Q: The target is SirA, the sporulation inhibitor of replication protein from Bacillaceae: MRTYEVYLMEEEVASSYFRREKLIYQLLIEYRMKRHLKETHLQKQVHYITRQLPISFIQRELLQAFSHYPHFFTHQETFVLEYPHKKSRASIKLTNSCITIEGDGNVDAETAFFEVLRKLDPCFLAVNYGTDEYGWLRPVKTRKFV

The starting design is an 87-residue minibinder: MSEEEIEELFRRFHPYFQKKLLRRLLRRRDEFRRAGDEERARRAQRAIESLPEDIDRILREAIREFGVEFDEHVDEIADEVIERAPA

Modelled complex:
């Protein structure tokens, strides 16, 4: 089973840290490890460099993309997508601060969720703490400040 | 403070402090413009433009000077950066 956290980064931070994403990841690792301690300064630092997720908007986009598909359903605040013929399953949970995606079997289900998210904003940063992998959902080689 | 401790603070605070310092530099630039202090406004603008290239040095110097409390001195650091910028 694969687990991802996705953060919506502040635009100036995303631009400034293009090709330096490891520095963002190192802060996110520390925050994940110490979340249970309610460390207020780590929470404030993460909040300062991220944007609050537009939960209602993302939910509408997920429904628009998948609601006609019979193996897409909701349970409480979690959406589940299954491709039984590919043995692929993923769930997506939205909070104010991050998105949690869990994938099982083939990667196609969580890839479908990533495809929706990448179209919404260039500043989504996905993190897989289990594999030490991180990256932008929209692969952009160069970003410029405005 | 040891070099290991400096590097730990550097990695942990890097994106947070750069944004914090950038926002202070922008505020100071705008304050100087409103006051008619065009020289300091130009210095602030140059500090803003060079910040991506300078941040590593600035952050390490700040940690060495102020220790673990360096992020409480962002206003002093911003003013120092502006004074060092070319006119």
């Amino acid at each position: 089973m694969r687990t991802y956290e996705v953060y919506l980064m502040e635009e100036e931070v995303a631009s400034s840290y293009f090709r330096r994403e490891k520095l963002i990841y190192q802060l996110l690792i520390e925050y994940r490890m110490k979340r249970h301690l309610k460390e207020t300064h780590l929470q404030k630092q993460v909040h300062y460099i991220t944007r609050q997720l537009p939960i209602s908007f993302i939910q509408r986009e997920l429904l628009q993309a998948f609601s006609h598909y019979p193996h897409f359903f909701t349970h409480q605040e979690t959406f589940v997508l299954e491709y039984p013929h590919k043995k692929s399953r993923a769930s997506i949970k939205l909070t104010n601060s991050c998105i949690t995606i869990e994938g099982d079997g083939n990667v196609d289900a969580e890839t479908a969720f990533f495809e929706v998210l990448r179209k919404l904003d260039p500043c989504f940063l996905a993190v897989n703490y289990g594999t030490d992998e991180y990256g932008w959902l929209r692969p952009v080689k160069t970003r410029k400040f405005v | 403070m040891s070099e290991e401790e400096i590097e730990e603070l550097f990695r942990r605070f890097h994106p947070y402090f750069q944004k914090k310092l950038l926002r202070r530099l922008l505020r100071r630039r705008d304050e100087f413009r409103r006051a008619g202090d065009e020289e300091r406004a130009r210095r602030a603008q140059r500090a803003i433009e060079s910040l991506p290239e300078d941040i590593d040095r600035i952050l390490r110097e700040a940690i060495r000077e102020f220790g673990v409390e360096f992020d409480e001195h962002v206003d002093e650091i911003a003013d120092e950066v502006i004074e060092r910028a070319p006119a």

How does it sit?

A: Every structure and outcome here comes from computation, not measurement. The binder's first helix makes most of the contact. H14 and Q18 hydrogen-bond to target Y17, P15 nestles against target Y17, L23 and I49, and F13, Y16 and K20 cover target Q45 and Y48. Salt bridges join binder K19 to target E10, R23 to target E12 and, from the second helix, D56 to target R20.

Q: What does Y16I+K20L do in the first round?

A: It scores far below the start. Both original residues lie against target Y48, with Y16 also touching target Q45, and the variant has no reliable placement. Aliphatic side chains may be poor substitutes here, though either replacement could be responsible.

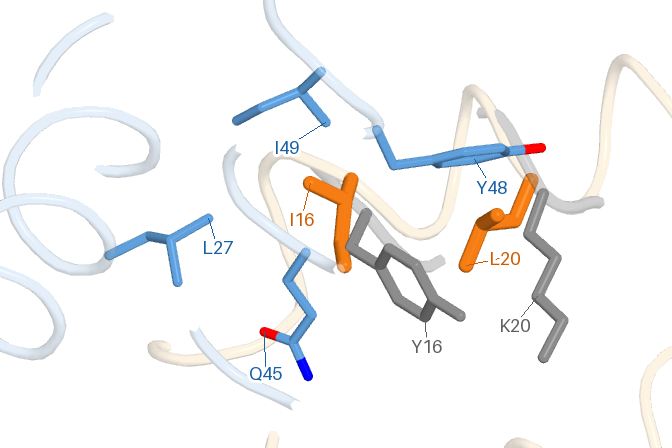
Y16I+K20L overlaid on the earlier pose near target Q45 and Y48, with old side chains gray, new ones orange and target residues blue. The close-ups each come from a single predicted structure, whose polar contacts are dashed; the text counts only contacts that most of the models share.

Q: And R11E+H14A?

A: This also ranks far worse. R11 only grazes target L23 and Q26, whereas H14 hydrogen-bonds to target Y17 and rests on target L23. No convincing pose remains. Losing the histidine ring is the likelier cause, but the charge reversal could contribute.

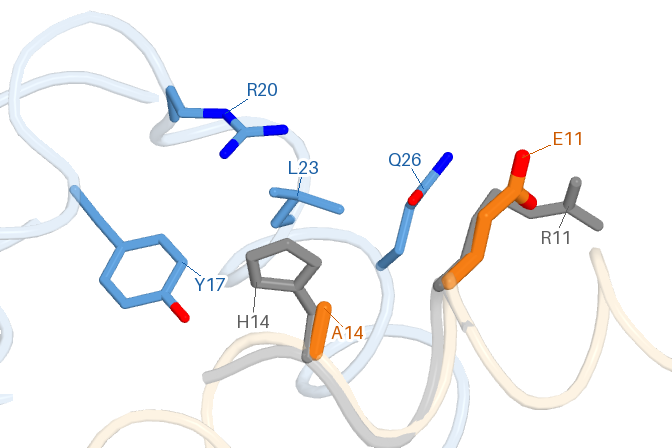
R11E+H14A overlaid on the earlier pose near target Y17, L23 and Q26.

Q: What about F13W+K19S?

A: The pair scores above the start and becomes the working design. Tryptophan offers target Q45 a broader ring than phenylalanine did. Serine still touches target Y48 but gives up lysine's salt bridge to target E10 and hydrogen bond to the Y48 backbone. Binder R23 takes over both, which may cushion the loss.

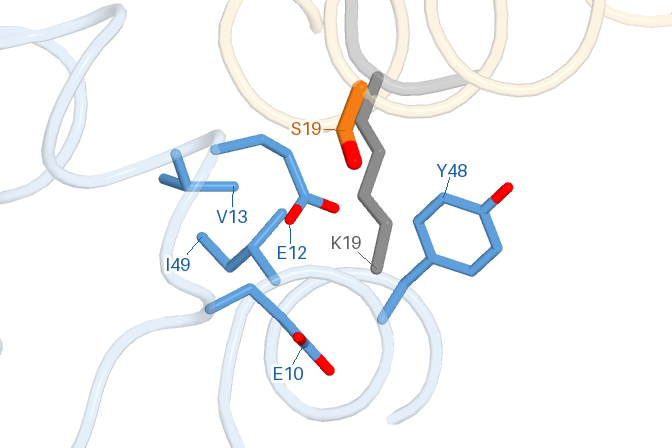
K19S beside target E10, E12, V13 and Y48.

Q: Next is Q18F+F32L.

A: It ranks better, and both replacements are carried forward. Glutamine's hydrogen bonds to target S16 and Y17 give way to a phenyl ring lying against both residues. Position 32 has no lasting target contact either way, so aromatic packing is the plausible gain, although an effect on the binder's fold is possible.

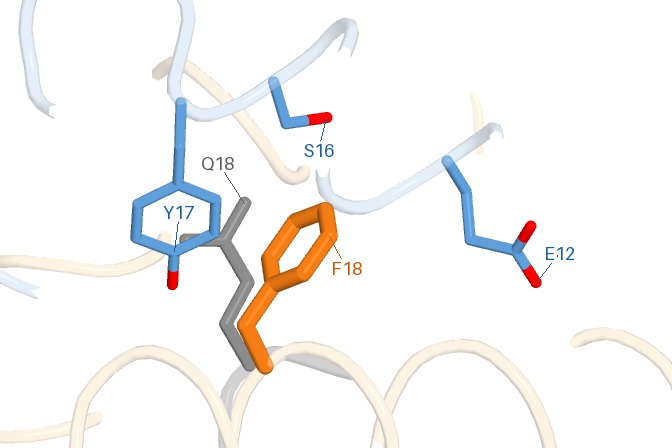
Q18F beside target E12, S16 and Y17.

Q: How does R12P+S19T fare?

A: It is predicted to be harmful. In the working design, R12 pairs with target E30, hydrogen-bonds to target Q45 and leans on target L42. Proline keeps only a touch on E30 and may strain the helix. Threonine adds contact with target V13, but the pair still loses ground.

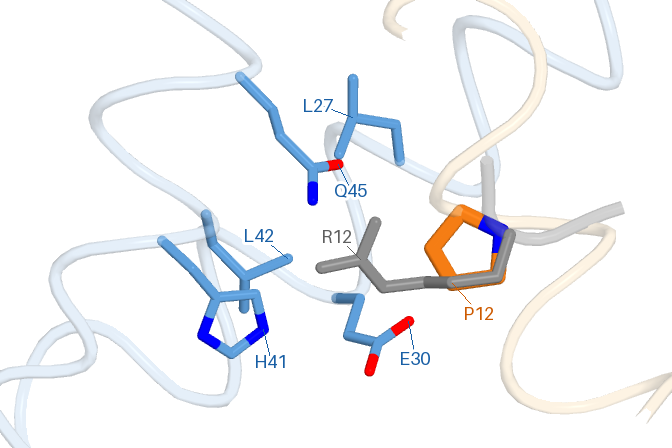
R12P beside target E30, L42 and Q45.

Q: And S19K alone?

A: Restoring lysine is predicted to be helpful, and it joins the working design. Where serine touched only target Y48, lysine also runs along target V13, pairs with target E10 and reclaims the Y48 backbone bond from binder R23. This suggests that W13 drove the earlier F13W+K19S gain, though the background has since changed.

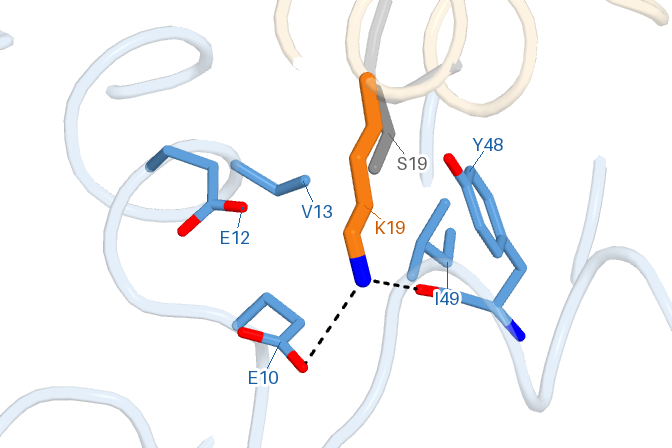
S19K beside target E10, V13 and Y48.

Q: What happens with R12Y+Y16N?

A: The variant scores far below the working design and cannot be placed with confidence. Tyrosine cannot supply arginine's charge to target E30, and asparagine lacks the ring that covered target Q45 and Y48. Either loss could matter.

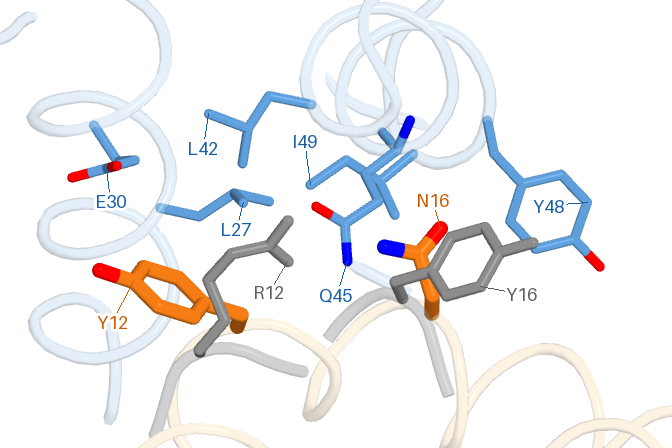
R12Y+Y16N near target E30, L42, Q45 and Y48.

Q: And H14L+Y16M?

A: It ranks far worse, with its pose uncertain. Leucine cannot make histidine's side-chain hydrogen bond to target Y17, and methionine puts a flexible chain where a flat ring met target Y48. Hydrophobicity alone seems insufficient for at least one of these sites.

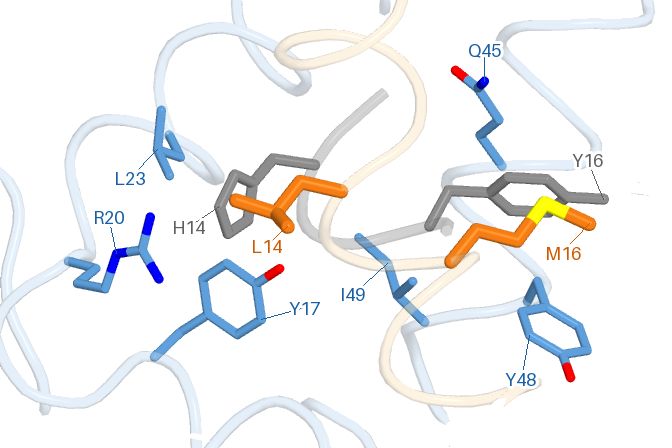
H14L+Y16M near target Y17, L23, Q45 and Y48.

Q: What does K20R+D56Y do?

A: It is predicted to be very harmful. Arginine rests on target Y48 as lysine did, but tyrosine abandons the salt bridge to target R20 and finds no stable partner. Binder P15 also slips off target L23. The lost charge pair is a natural suspect, though it is not isolated.

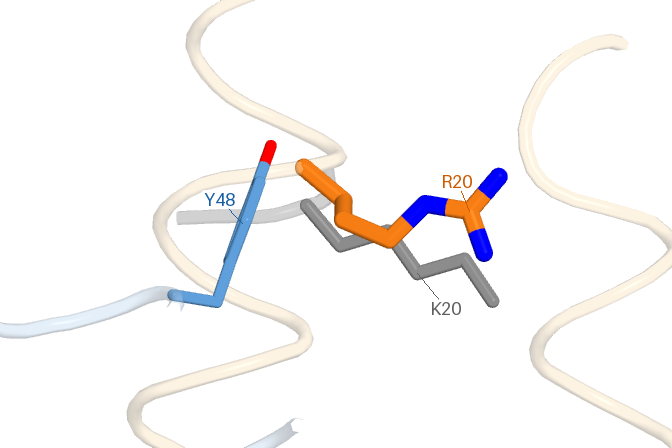
K20R beside target Y48.

Q: How about F18Q+K19L?

A: The pair scores below the working design. Glutamine regains a hydrogen bond to target Y17 but loses the ring's packing on target S16. Leucine extends its contacts to target E12 and I49, yet cannot pair with target E10 or bond to the Y48 backbone. The wider contact apparently fails to cover those losses.

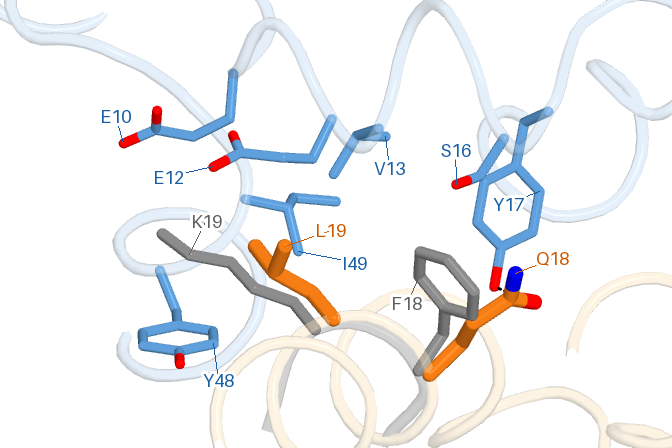
F18Q+K19L beside target E10, S16, Y17 and Y48.

Q: And D56E?

A: It ranks far worse. The salt bridge to target R20 survives, while binder P52 gains a backbone hydrogen bond to that arginine and P15 loses target L23. The same shifts accompany K20R+D56Y, so aspartate's short reach may set how the binder seats. Charge alone does not explain the drop.

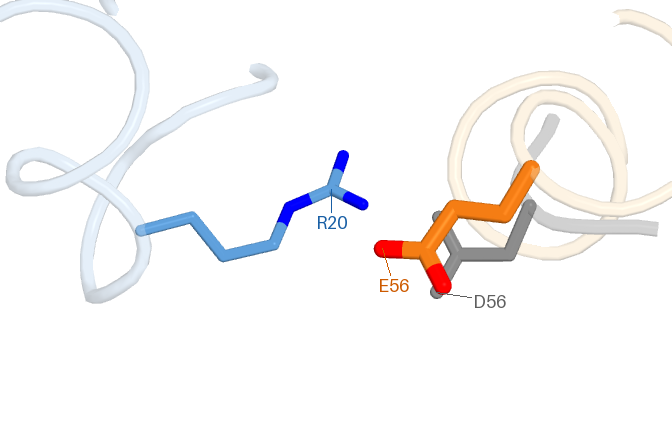
D56E beside target R20.

Q: What comes of Y16F+P52N?

A: This one is predicted to be harmful. Phenylalanine preserves tyrosine's packing on target Q45 and Y48. Asparagine trades proline's contact with target F145 for a hydrogen bond to target S16. That trade or the missing tyrosine hydroxyl could account for the decline.

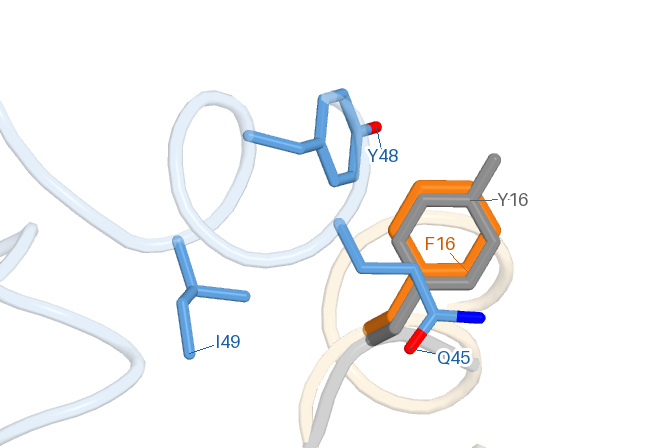
Y16F beside target Q45, Y48 and I49.

Q: And Y16E+F18N?

A: It scores far below the working design, and no dependable pose emerges. The rings covering target Y48 and Y17 both become polar side chains, probably removing too much packing at once.

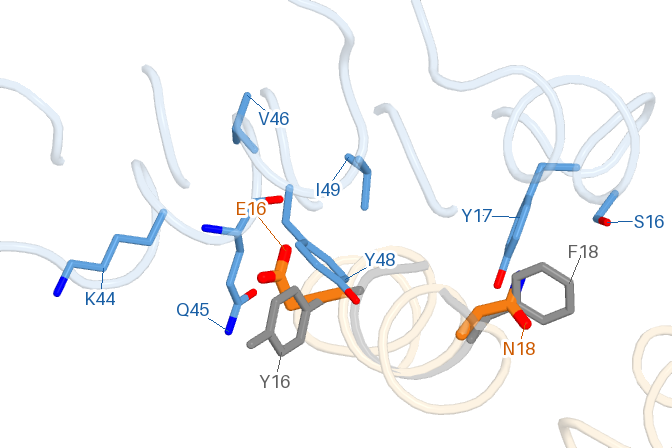
Y16E+F18N overlaid on the earlier pose near target S16, Y17, Q45 and Y48.

Q: What about P52A?

A: Alone, it is predicted to be very harmful. Proline lies against target F145, and with alanine the binder has no clear placement. The asparagine variant also loses that contact yet keeps a pose, so F145 is probably only part of the story. Proline may also shape the second helix.

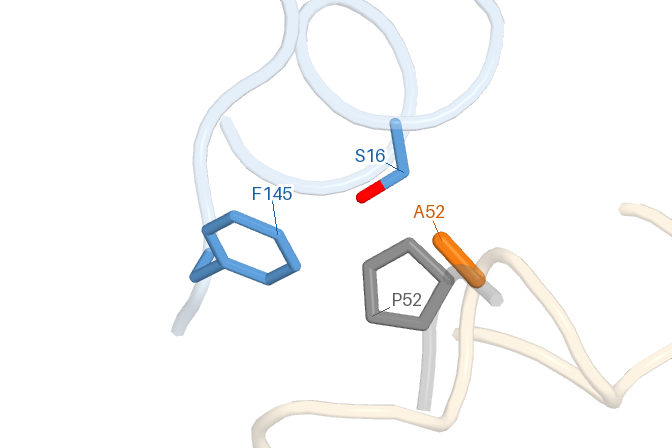
P52A near target S16 and F145.

Q: How does F18Q+K19R do?

A: It ranks far worse. Glutamine hydrogen-bonds to target S16 and Y17, and arginine keeps lysine's contacts while adding target I49 and a salt bridge to target E12. The missing phenyl ring may contribute, but these contacts do not explain so large a fall.

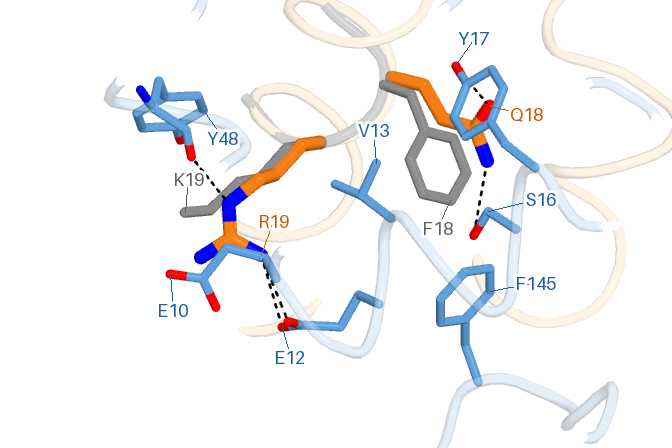
F18Q+K19R beside target E10, E12, S16, Y17 and Y48.

Q: And R11K?

A: It is predicted to be harmless, scoring about level, and is not carried forward. Both side chains are positive and merely brush target L23 and Q26, so little changes.

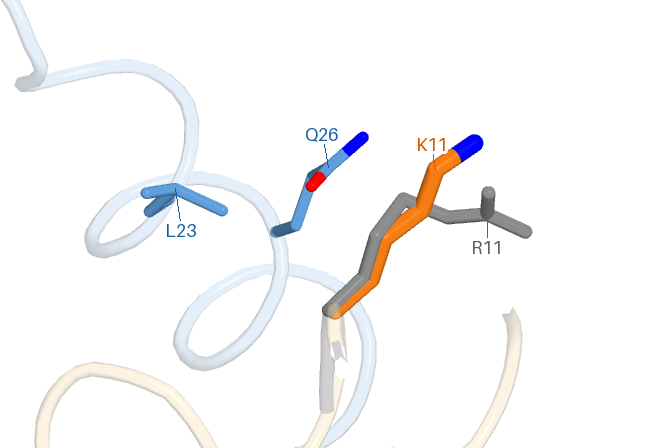
R11K beside target L23 and Q26.

Q: Which design is best overall?

A: The one carrying F13W+Q18F+F32L, with K19 restored. It scores far above the start and has a confidently predicted interface: MSEEEIEELFRRWHPYFFKKLLRRLLRRRDELRRAGDEERARRAQRAIESLPEDIDRILREAIREFGVEFDEHVDEIADEVIERAPA

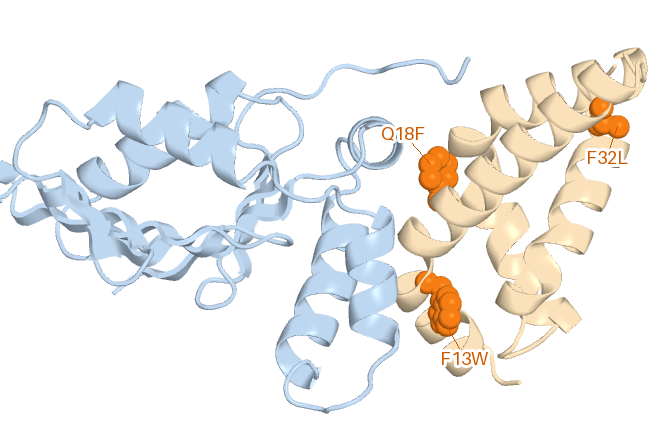
The final complex, with the target pale blue, the binder pale orange and side chains that differ from the start as orange spheres.

Q: What does this target want from a binder?

A: The predictions favor rings along the first helix: W13 on target Q45, H14 and F18 on target Y17, and Y16 on target Q45 and Y48. P15, never varied, sits among target Y17, L23, I24 and I49. The evidence for these rings comes from paired replacements, so their individual contributions remain uncertain.

Around them, the predictions favor complementary charges: R12 for target E30, K19 for target E10, R23 for target E10 and E12, and D56 for target R20. Single replacements give the clearest support, favoring lysine over serine at 19, aspartate over glutamate at 56 and proline over alanine at 52, beside target F145. Position 11 accepts either arginine or lysine.

The changes to avoid are removing the rings at 14, 16 or 18, dropping the charge at 12, and disturbing P52 or D56. Preserving a salt bridge or adding contacts does not by itself improve predicted binding.